Designing a minibinder against guanosine-3',5'-bis(diphosphate) 3'-pyrophosphohydrolase

A surface that mixes nonpolar side chains with histidines and charged groups poses two problems at once. A binder must cover the greasy parts, and it must offer partners to any polar groups it cuts off from water. The site on guanosine-3',5'-bis(diphosphate) 3'-pyrophosphohydrolase is such a surface, built mostly from helices. All structures and binding effects described here come from computation, not measurement.

Target sequence: MYSEDVERAIRVALHAHDGQTRKGSADPYVVHPIHIALVLTRHGAPDHVVQAGLLHDVVEDCDGWDVERIEAEFGAEVAEIVAELTEDKTRSWEERKRAGIEKVATMSADAATVKAADKLHNLSSMVRDLARSESPDAFWSHFNGGRDRTLSMARELVEALAPRVGEDLARSLRATVDMLASIDRERRA

Starting binder, 65 residues: MDFADRFQRSDRRFRRRRSRDDKSGDDDDERLDALIDEILRILMDTGNPKLKRYILRYLRDFFDD

Predicted starting complex, target first:
Amino acid sequence: MYSEDVERAIRVALHAHDGQTRKGSADPYVVHPIHIALVLTRHGAPDHVVQAGLLHDVVEDCDGWDVERIEAEFGAEVAEIVAELTEDKTRSWEERKRAGIEKVATMSADAATVKAADKLHNLSSMVRDLARSESPDAFWSHFNGGRDRTLSMARELVEALAPRVGEDLARSLRATVDMLASIDRERRA
Amino acid sequence: MDFADRFQRSDRRFRRRRSRDDKSGDDDDERLDALIDEILRILMDTGNPKLKRYILRYLRDFFDD
């Protein structure tokens, strides 16, 4: 059963992300927070975590939203999760990646759950793109660290997240990163 | 990231969930159905037909077999 707060979070996400697109495509950005909310709900997350998933990028990516406004409209629990998930965009790519993995050890269990759903979406997209690519080399050429570094960092993040989240979501994460590695091996043979 | 990519992979991994595939399945399935219904209801209220079309296709592809 949903709450009126979940409805309001959906309306905010649709409005705040209006006109934004996903990196490298014309697809509406808001598909991403909707996907996260579906994953969270499927894995039994409570309503305040689903709200945080819907709202997790609005402070980072949308004008007119800050943590104070999230707190005023959705309460402290949601605002704290969103704050934990908001990156410092002034840091380099490498600094952000390492910081993100290290932060998993100290973030709240609720924030770790949202981050796991976010990573699951990203990994699922990678599985799809690799499977449809002309070749594994073509797919991996778009990653700064290359195949081995990208796979090892993805595994490292998944293993950091797995003990912080519910068993079913942890299993989904591990299965997805395993699938990515398996498709890579299959396509290279 | 293309949501069609996510749906294809999710469909393969989550096919069994339509009947029951986790330990708390019925309550989570009810909550998932309620969330989807709410998203669809809100999309019908919006004046953005391009967004409505993408989200409806995404949801259909997510559950289409």
């Amino acid at each position: 059963m949903y709450s009126e707060d979940v409805e309001r979070a959906i309306r905010v996400a649709l409005h705040a992300h209006d006109g934004q697109t996903r990196k490298g495509s014309a697809d509406p950005y808001v598909v991403h927070p909707i996907h996260i909310a579906l994953v969270l709900t499927r894995h039994g997350a409570p309503d305040h975590v689903v709200q945080a998933g819907l709202l997790h990028d609005v402070v980072e990516d949308c004008d007119g939203w800050d943590v104070e406004r999230i707190e005023a409209e959705f309460g402290a629990e949601v605002a704290e999760i969103v704050a934990e998930l908001t990156e410092d965009k002034t840091r380099s790519w490498e600094e952000r990646k390492r910081a993100g993995i290290e932060k998993v050890a100290t973030m709240s269990a609720d924030a770790a759950t949202v981050k796991a759903a976010d990573k699951l979406h990203n990994l699922s997209s990678m599985v799809r793109d690799l499977a449809r690519s002309e070749s594994p080399d073509a797919f991996w050429s778009h990653f700064n660290g290359g195949r081995d570094r990208t796979l090892s960092m993805a595994r490292e993040l998944v293993e950091a997240l797995a003990p912080r989240v519910g068993e079913d979501l942890a299993r989904s994460l591990r299965a997805t990163v395993d699938m990515l590695a398996s498709i890579d091996r299959e396509r290279r043979a | 990231m293309d949501f069609a990519d996510r749906f294809q992979r999710s469909d393969r991994r989550f096919r069994r969930r339509r009947s029951r595939d986790d330990k708390s399945g019925d309550d989570d399935d009810e909550r998932l159905d309620a969330l989807i219904d709410e998203i669809l209801r809100i999309l019908m209220d919006t004046g953005n037909p391009k967004l409505k079309r993408y989200i409806l296709r995404y949801l259909r592809d997510f559950f289409d077999d």

The binder initially lays its second and third helices across the site. Each step mutates the reference, the best design so far, and is compared with it. Residues belong to the binder unless assigned to the target.

1. R9->H/R17->A is predicted to be neutral. Position 9, in the first helix, has no lasting contact with the target in either form. Alanine at loop position 17 removes a positive charge near target R42, and the pose shifts, but relieving this possible repulsion brings no evident gain. The starting design remains the reference.

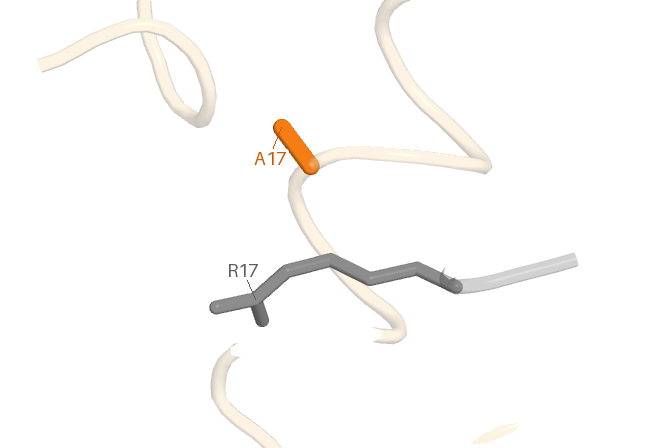
R17->A with the old binder overlaid on the new pose, the old side chain gray and the new one orange; target residues, blue in these close-ups, are too distant to appear. The close-ups each come from a single predicted structure, whose polar contacts are dashed; the text follows the consensus of the predictions, so the two can differ.

2. L32->V/Y58->D is predicted to stabilize the complex greatly. In the second helix, valine keeps the leucine's contacts with target T41 and R42 but gives up target L38. In the third, aspartate retains the tyrosine's contact with target V31 and hydrogen bond to target H35, and adds a hydrogen bond to target H121. The pose shifts, and salt bridges form from R57 to target D27 and from D61 to target R128. A short carboxylate plausibly suits the paired histidines, although this step cannot divide the credit. Both mutations enter the reference.

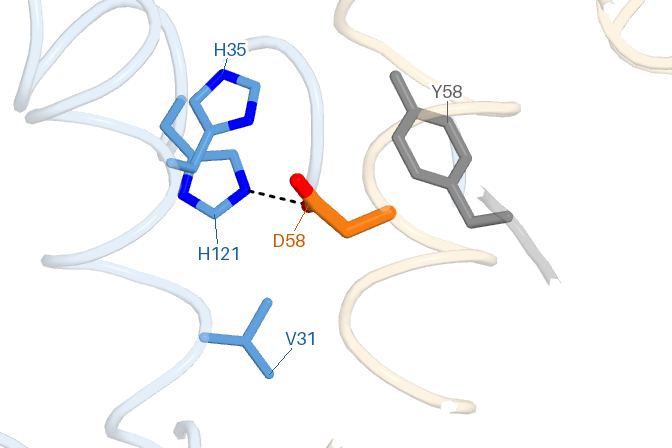
Y58->D beside target V31, H35 and H121, with the old binder overlaid on the new pose.

3. With R31->Y/R57->M, computed binding goes down sharply. R31, in the second helix, touches target T41, hydrogen-bonds to the backbone of target A45 and pairs with target D47; tyrosine instead rests against target Y2. Methionine at 57 loses the salt bridge to target D27. Either substitution could be responsible, and neither is kept.

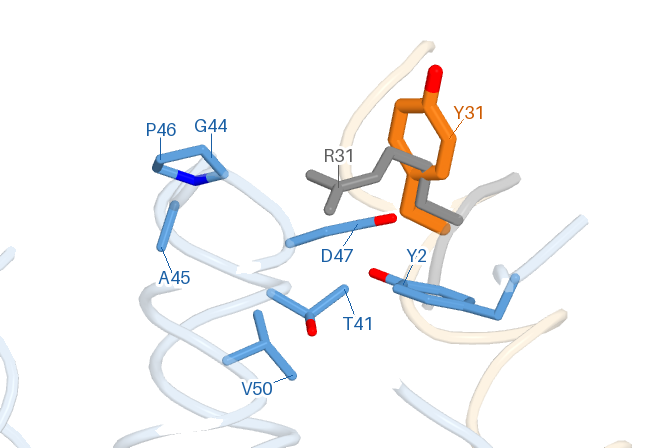
R31->Y with target Y2, T41, A45, D47 and nearby residues.

4. F3->T/D58->F ranks far lower. Position 3 makes no stable contact before or after. Phenylalanine at 58 lies against target V31, I34, H35 and L38 but cannot reproduce the aspartate's hydrogen bonds, and R57 loses its salt bridge. The added nonpolar contact appears to be a poor exchange for these polar links.

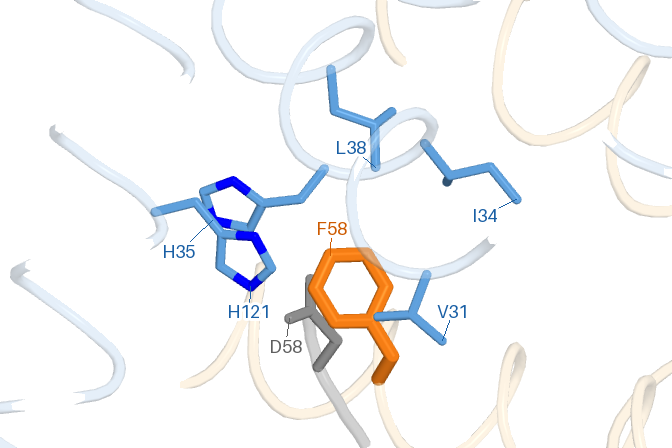
D58->F among target V31, I34, H35, L38 and H121.

5. I39->V/F62->L is predicted to be strongly deleterious. Position 39, in the second helix, trades target L38 for target I10 and I34. Near the end of the third helix, F62 lies against target S124, S125 and R128, whereas leucine touches target H35 instead. Neighboring F63 also loses target H35 and V39. Disturbing the two aromatic rings is a plausible cause, though the valine may contribute.

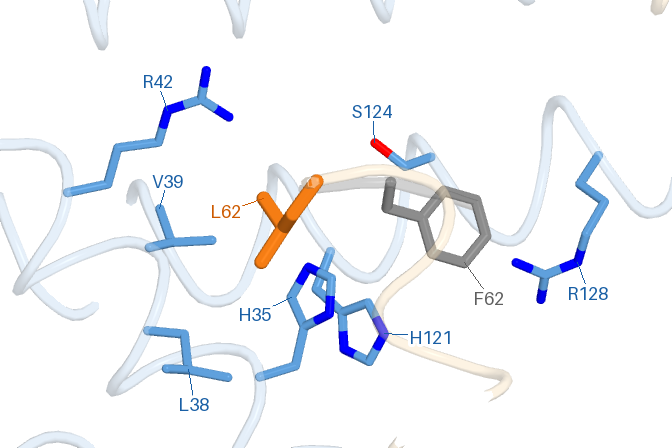
F62->L with target H35, S124, R128 and surrounding residues.

6. V32->A/F62->L is predicted to destabilize the complex severely. Alanine keeps contact with target R42 but no longer reaches target T41. Leucine again leaves the patch around target S124, settling by target H35 and V39 with a backbone hydrogen bond to target R42. Its presence in two large losses casts suspicion on it, without clearing the alanine.

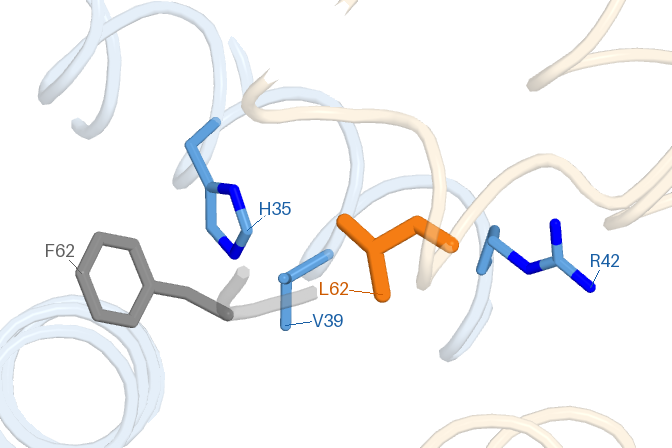
F62->L near target H35, V39 and R42, with the old binder overlaid on the new pose.

7. I39->L/D45->E is predicted to be tolerated, with no real gain. Leucine touches target I34 in place of L38, and the longer glutamate preserves the salt bridge to target R11. Each keeps the chemical character of its position. The hydrogen bond from D58 to target H121 disappears, so that bond alone seems not to decide the ranking. The reference is unchanged.

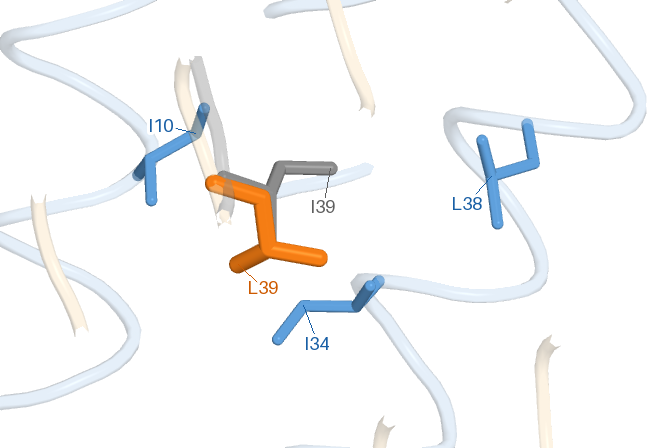
I39->L beside target I10, I34 and L38.

8. For F3->D/D58->F, computed binding falls steeply. Position 3 again makes no lasting contact. F58 meets the same target residues as in step 4 and forfeits the histidine hydrogen bonds, while R57 and D61 lose their bridges to target D27 and R128. The same result with a different residue at 3 points to position 58 as the likely cause.

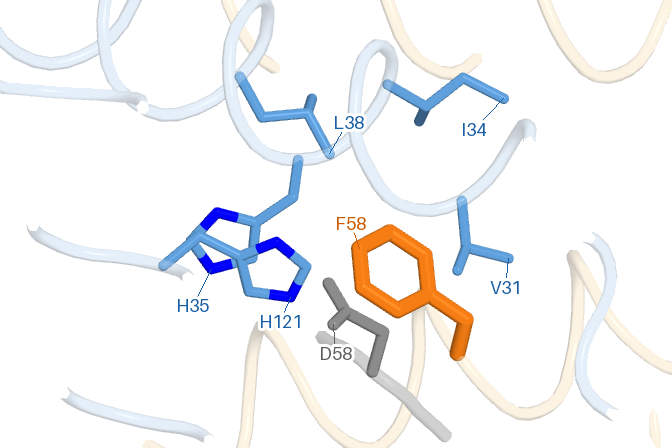
D58->F with target V31, I34, H35, L38 and H121.

9. D58->N/F63->V is predicted to be highly damaging. Asparagine is close to aspartate in size but uncharged, and it keeps only target V31, bonding to neither histidine. F63 spreads across target H35, L38, V39 and R42, with a backbone hydrogen bond to that arginine; the smaller valine makes no persistent contact. Either loss could account for the result.

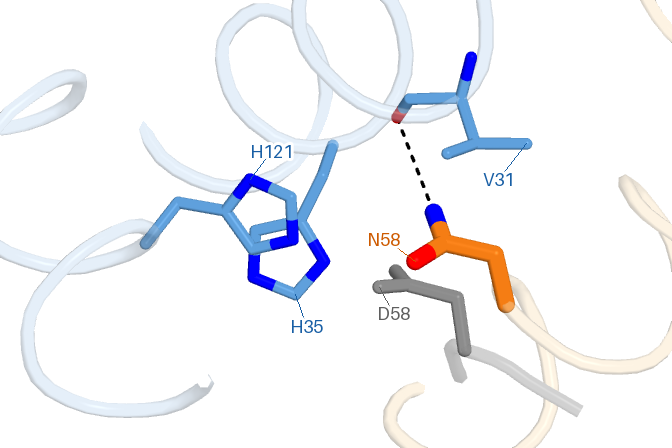
D58->N near target V31, H35 and H121.

10. F3->T/Y54->A ranks level with the reference and is not adopted. Position 3 stays off the target. In the third helix, Y54 covers target loop residues D27 and P28, and alanine still touches the proline, so the ring appears dispensable. Tolerance of threonine at 3 here further implicates D58->F in step 4.

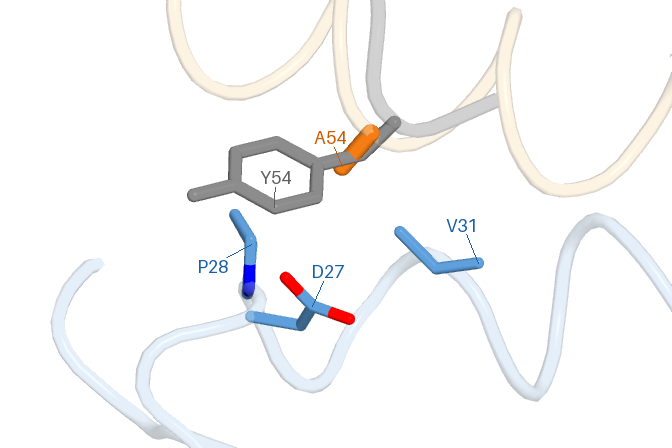
Y54->A beside target D27, P28 and V31.

11. I36->S/I55->E is predicted to destabilize the complex greatly. Position 36 only grazes target L38, whether isoleucine or serine. I55, in the third helix, rests on target I34, but glutamate finds no steady partner. L51 also loses target V30, and D58 loses target H35. A charge facing this nonpolar patch is the likelier culprit, although serine could also weaken the binder's own core.

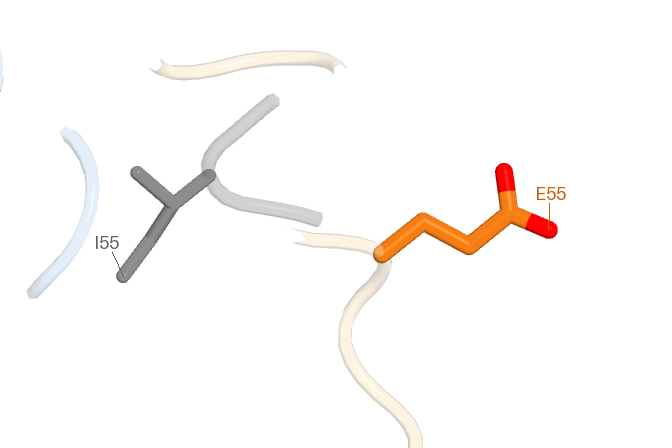
I55->E with the old binder overlaid on the new pose and no target residue near enough to be drawn.

12. M1->R/V32->I leaves computed binding essentially unchanged. The binder's first residue has no regular contact in either form, and isoleucine meets target T41 and R42 just as valine does. The extra carbon seems to fit without adding anything, and valine is retained.

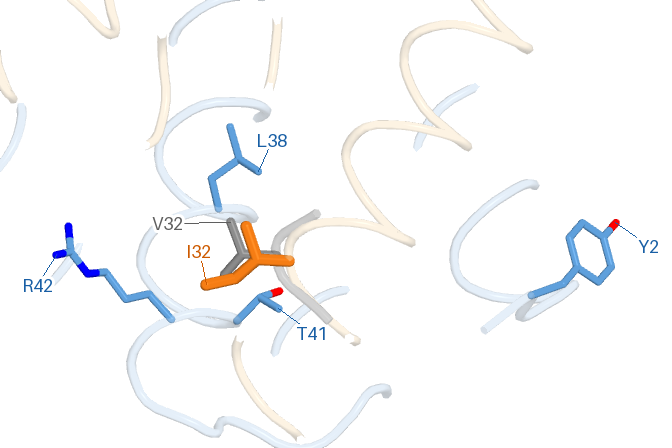
V32->I with target Y2, L38, T41 and R42.

13. D28->N/R31->N is predicted to be beneficial. In the second helix, N28 keeps the aspartate's contact with target R42 and adds a hydrogen bond to its backbone. N31 gives up the arginine's links to target T41, A45 and D47 and bonds to the backbone of target M1. Unlike a carboxylate, an amide can donate hydrogen bonds, which may suit exposed backbone here, but neither mutation is tested alone. The salt bridge to target D47 is evidently replaceable, so its loss need not explain step 3. This design becomes the reference.

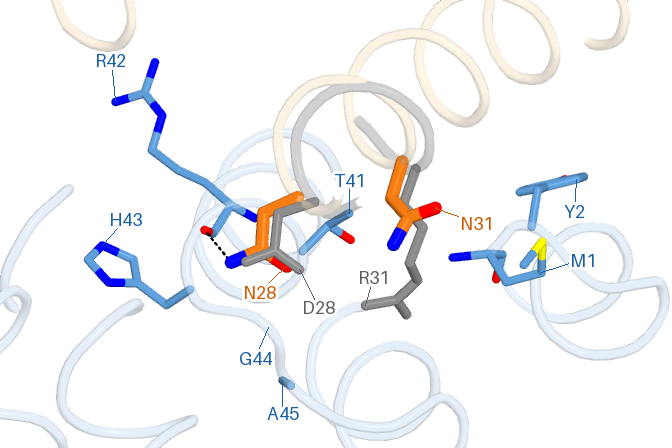
D28->N/R31->N with target M1, R42, A45 and their neighbors.

14. I55->V/D65->Q is predicted to be neutral. Valine maintains the contact with target I34, and terminal position 65 has no stable partner before or after. Set beside step 11, this suggests that nonpolar character matters more than exact size at 55. The reference stands.

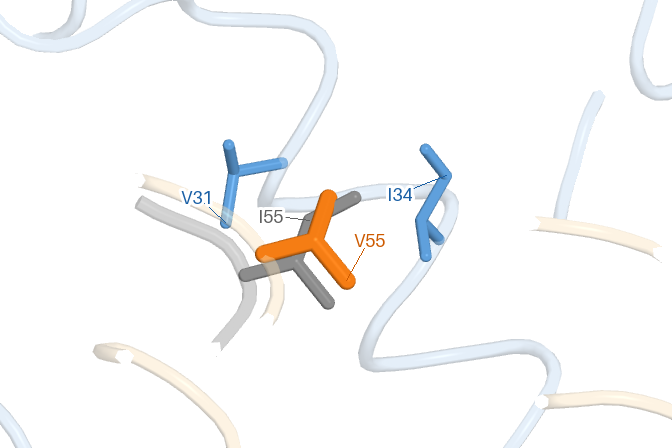
I55->V beside target V31 and I34.

15. With I36->L/F62->W, computed binding goes down. Leucine makes fuller contact with target L38. Tryptophan, however, abandons target H121, S124, S125 and R128, the partners of F62 in the reference, for target H35 and V39. F63 loses target L38 and V39 along with its backbone hydrogen bond. The larger ring may be displacing its neighbor, and neither mutation is kept.

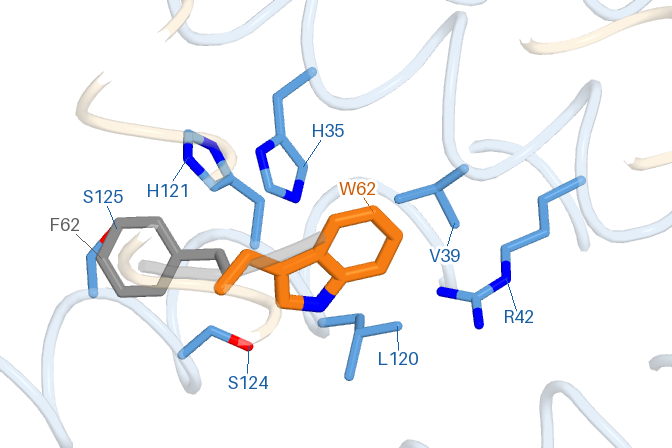
F62->W among target H35, V39, H121, S124, S125 and nearby residues.

16. I42->Q/D58->N ranks far below the reference. I42, in the second helix, lies against target E7, I10 and R11; glutamine still touches I10 and R11 and hydrogen-bonds to the target backbone at E7 and R11. N58 again bonds to neither histidine. The pose shifts, and D45 loses its bridge to target R11. Together with step 9, this suggests that an amide cannot replace the carboxylate at 58, though the glutamine may share the blame.

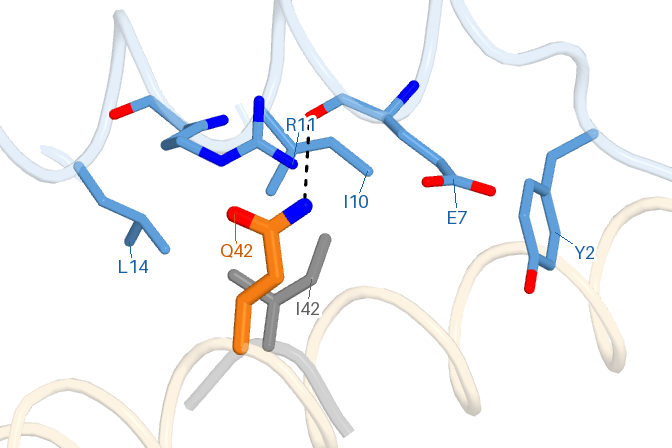
I42->Q with target Y2, E7, I10, R11 and L14.

17. F3->Y/F62->W is predicted to be deleterious. F3 just brushes target R42, and tyrosine makes no lasting contact. Tryptophan keeps target S124 and reaches target H35 but loses target H121, S125 and R128, while F63 lets go of target H35, L38 and V39. As in step 15, the bulkier ring seems to disturb both aromatic positions. The reference is retained.

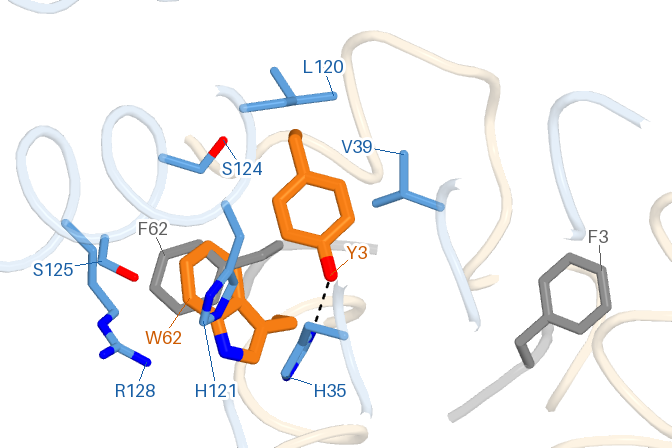
F3->Y/F62->W with target H35, V39, H121, S124, S125, R128 and L120.

The best design is that of step 13, which carries D28->N/R31->N/L32->V/Y58->D. It ranks far higher than the start, and its interface is predicted with confidence.

Final binder: MDFADRFQRSDRRFRRRRSRDDKSGDDNDENVDALIDEILRILMDTGNPKLKRYILRDLRDFFDD

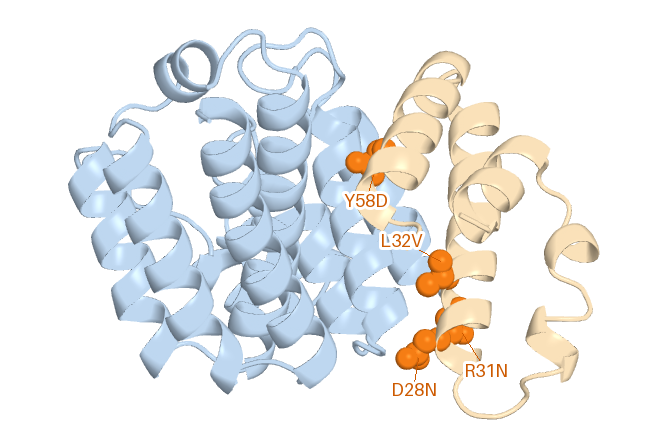
The whole final complex, with the target pale blue, the binder pale orange and the side chains that differ from the start shown as orange spheres.

The predictions favor a binder that combines a nonpolar face with well-placed polar groups. The clearest preference is for aspartate at 58, facing target H35 and H121; designs with tyrosine, phenylalanine or asparagine there all rank far lower, though each also differs elsewhere. Salt bridges from R57 to target D27 and from D61 to target R128 and R132 flank it. Phenylalanine is favored at 62, against target H121, S124, S125 and R128, and at 63, over target H35, L38, V39 and R42.

The nonpolar face includes L35, I39, I42, L43, L51 and I55, which cover target residues such as I10, L14, V30, I34 and L38. Leucine is tolerated at 39 and valine at 55, while position 32 accepts valine or isoleucine against target T41 and R42. At the edges, the models favor asparagines at 28 and 31, taken as a pair, for bonding to the target backbone, and accept either acidic residue at 45 opposite target R11. The mutations tried at 1, 9, 17, 54 and 65 appear to matter little. The predictions argue against removing the carboxylate at 58, putting a charge at 55, shrinking the side chain at 63, or replacing F62 with leucine or tryptophan.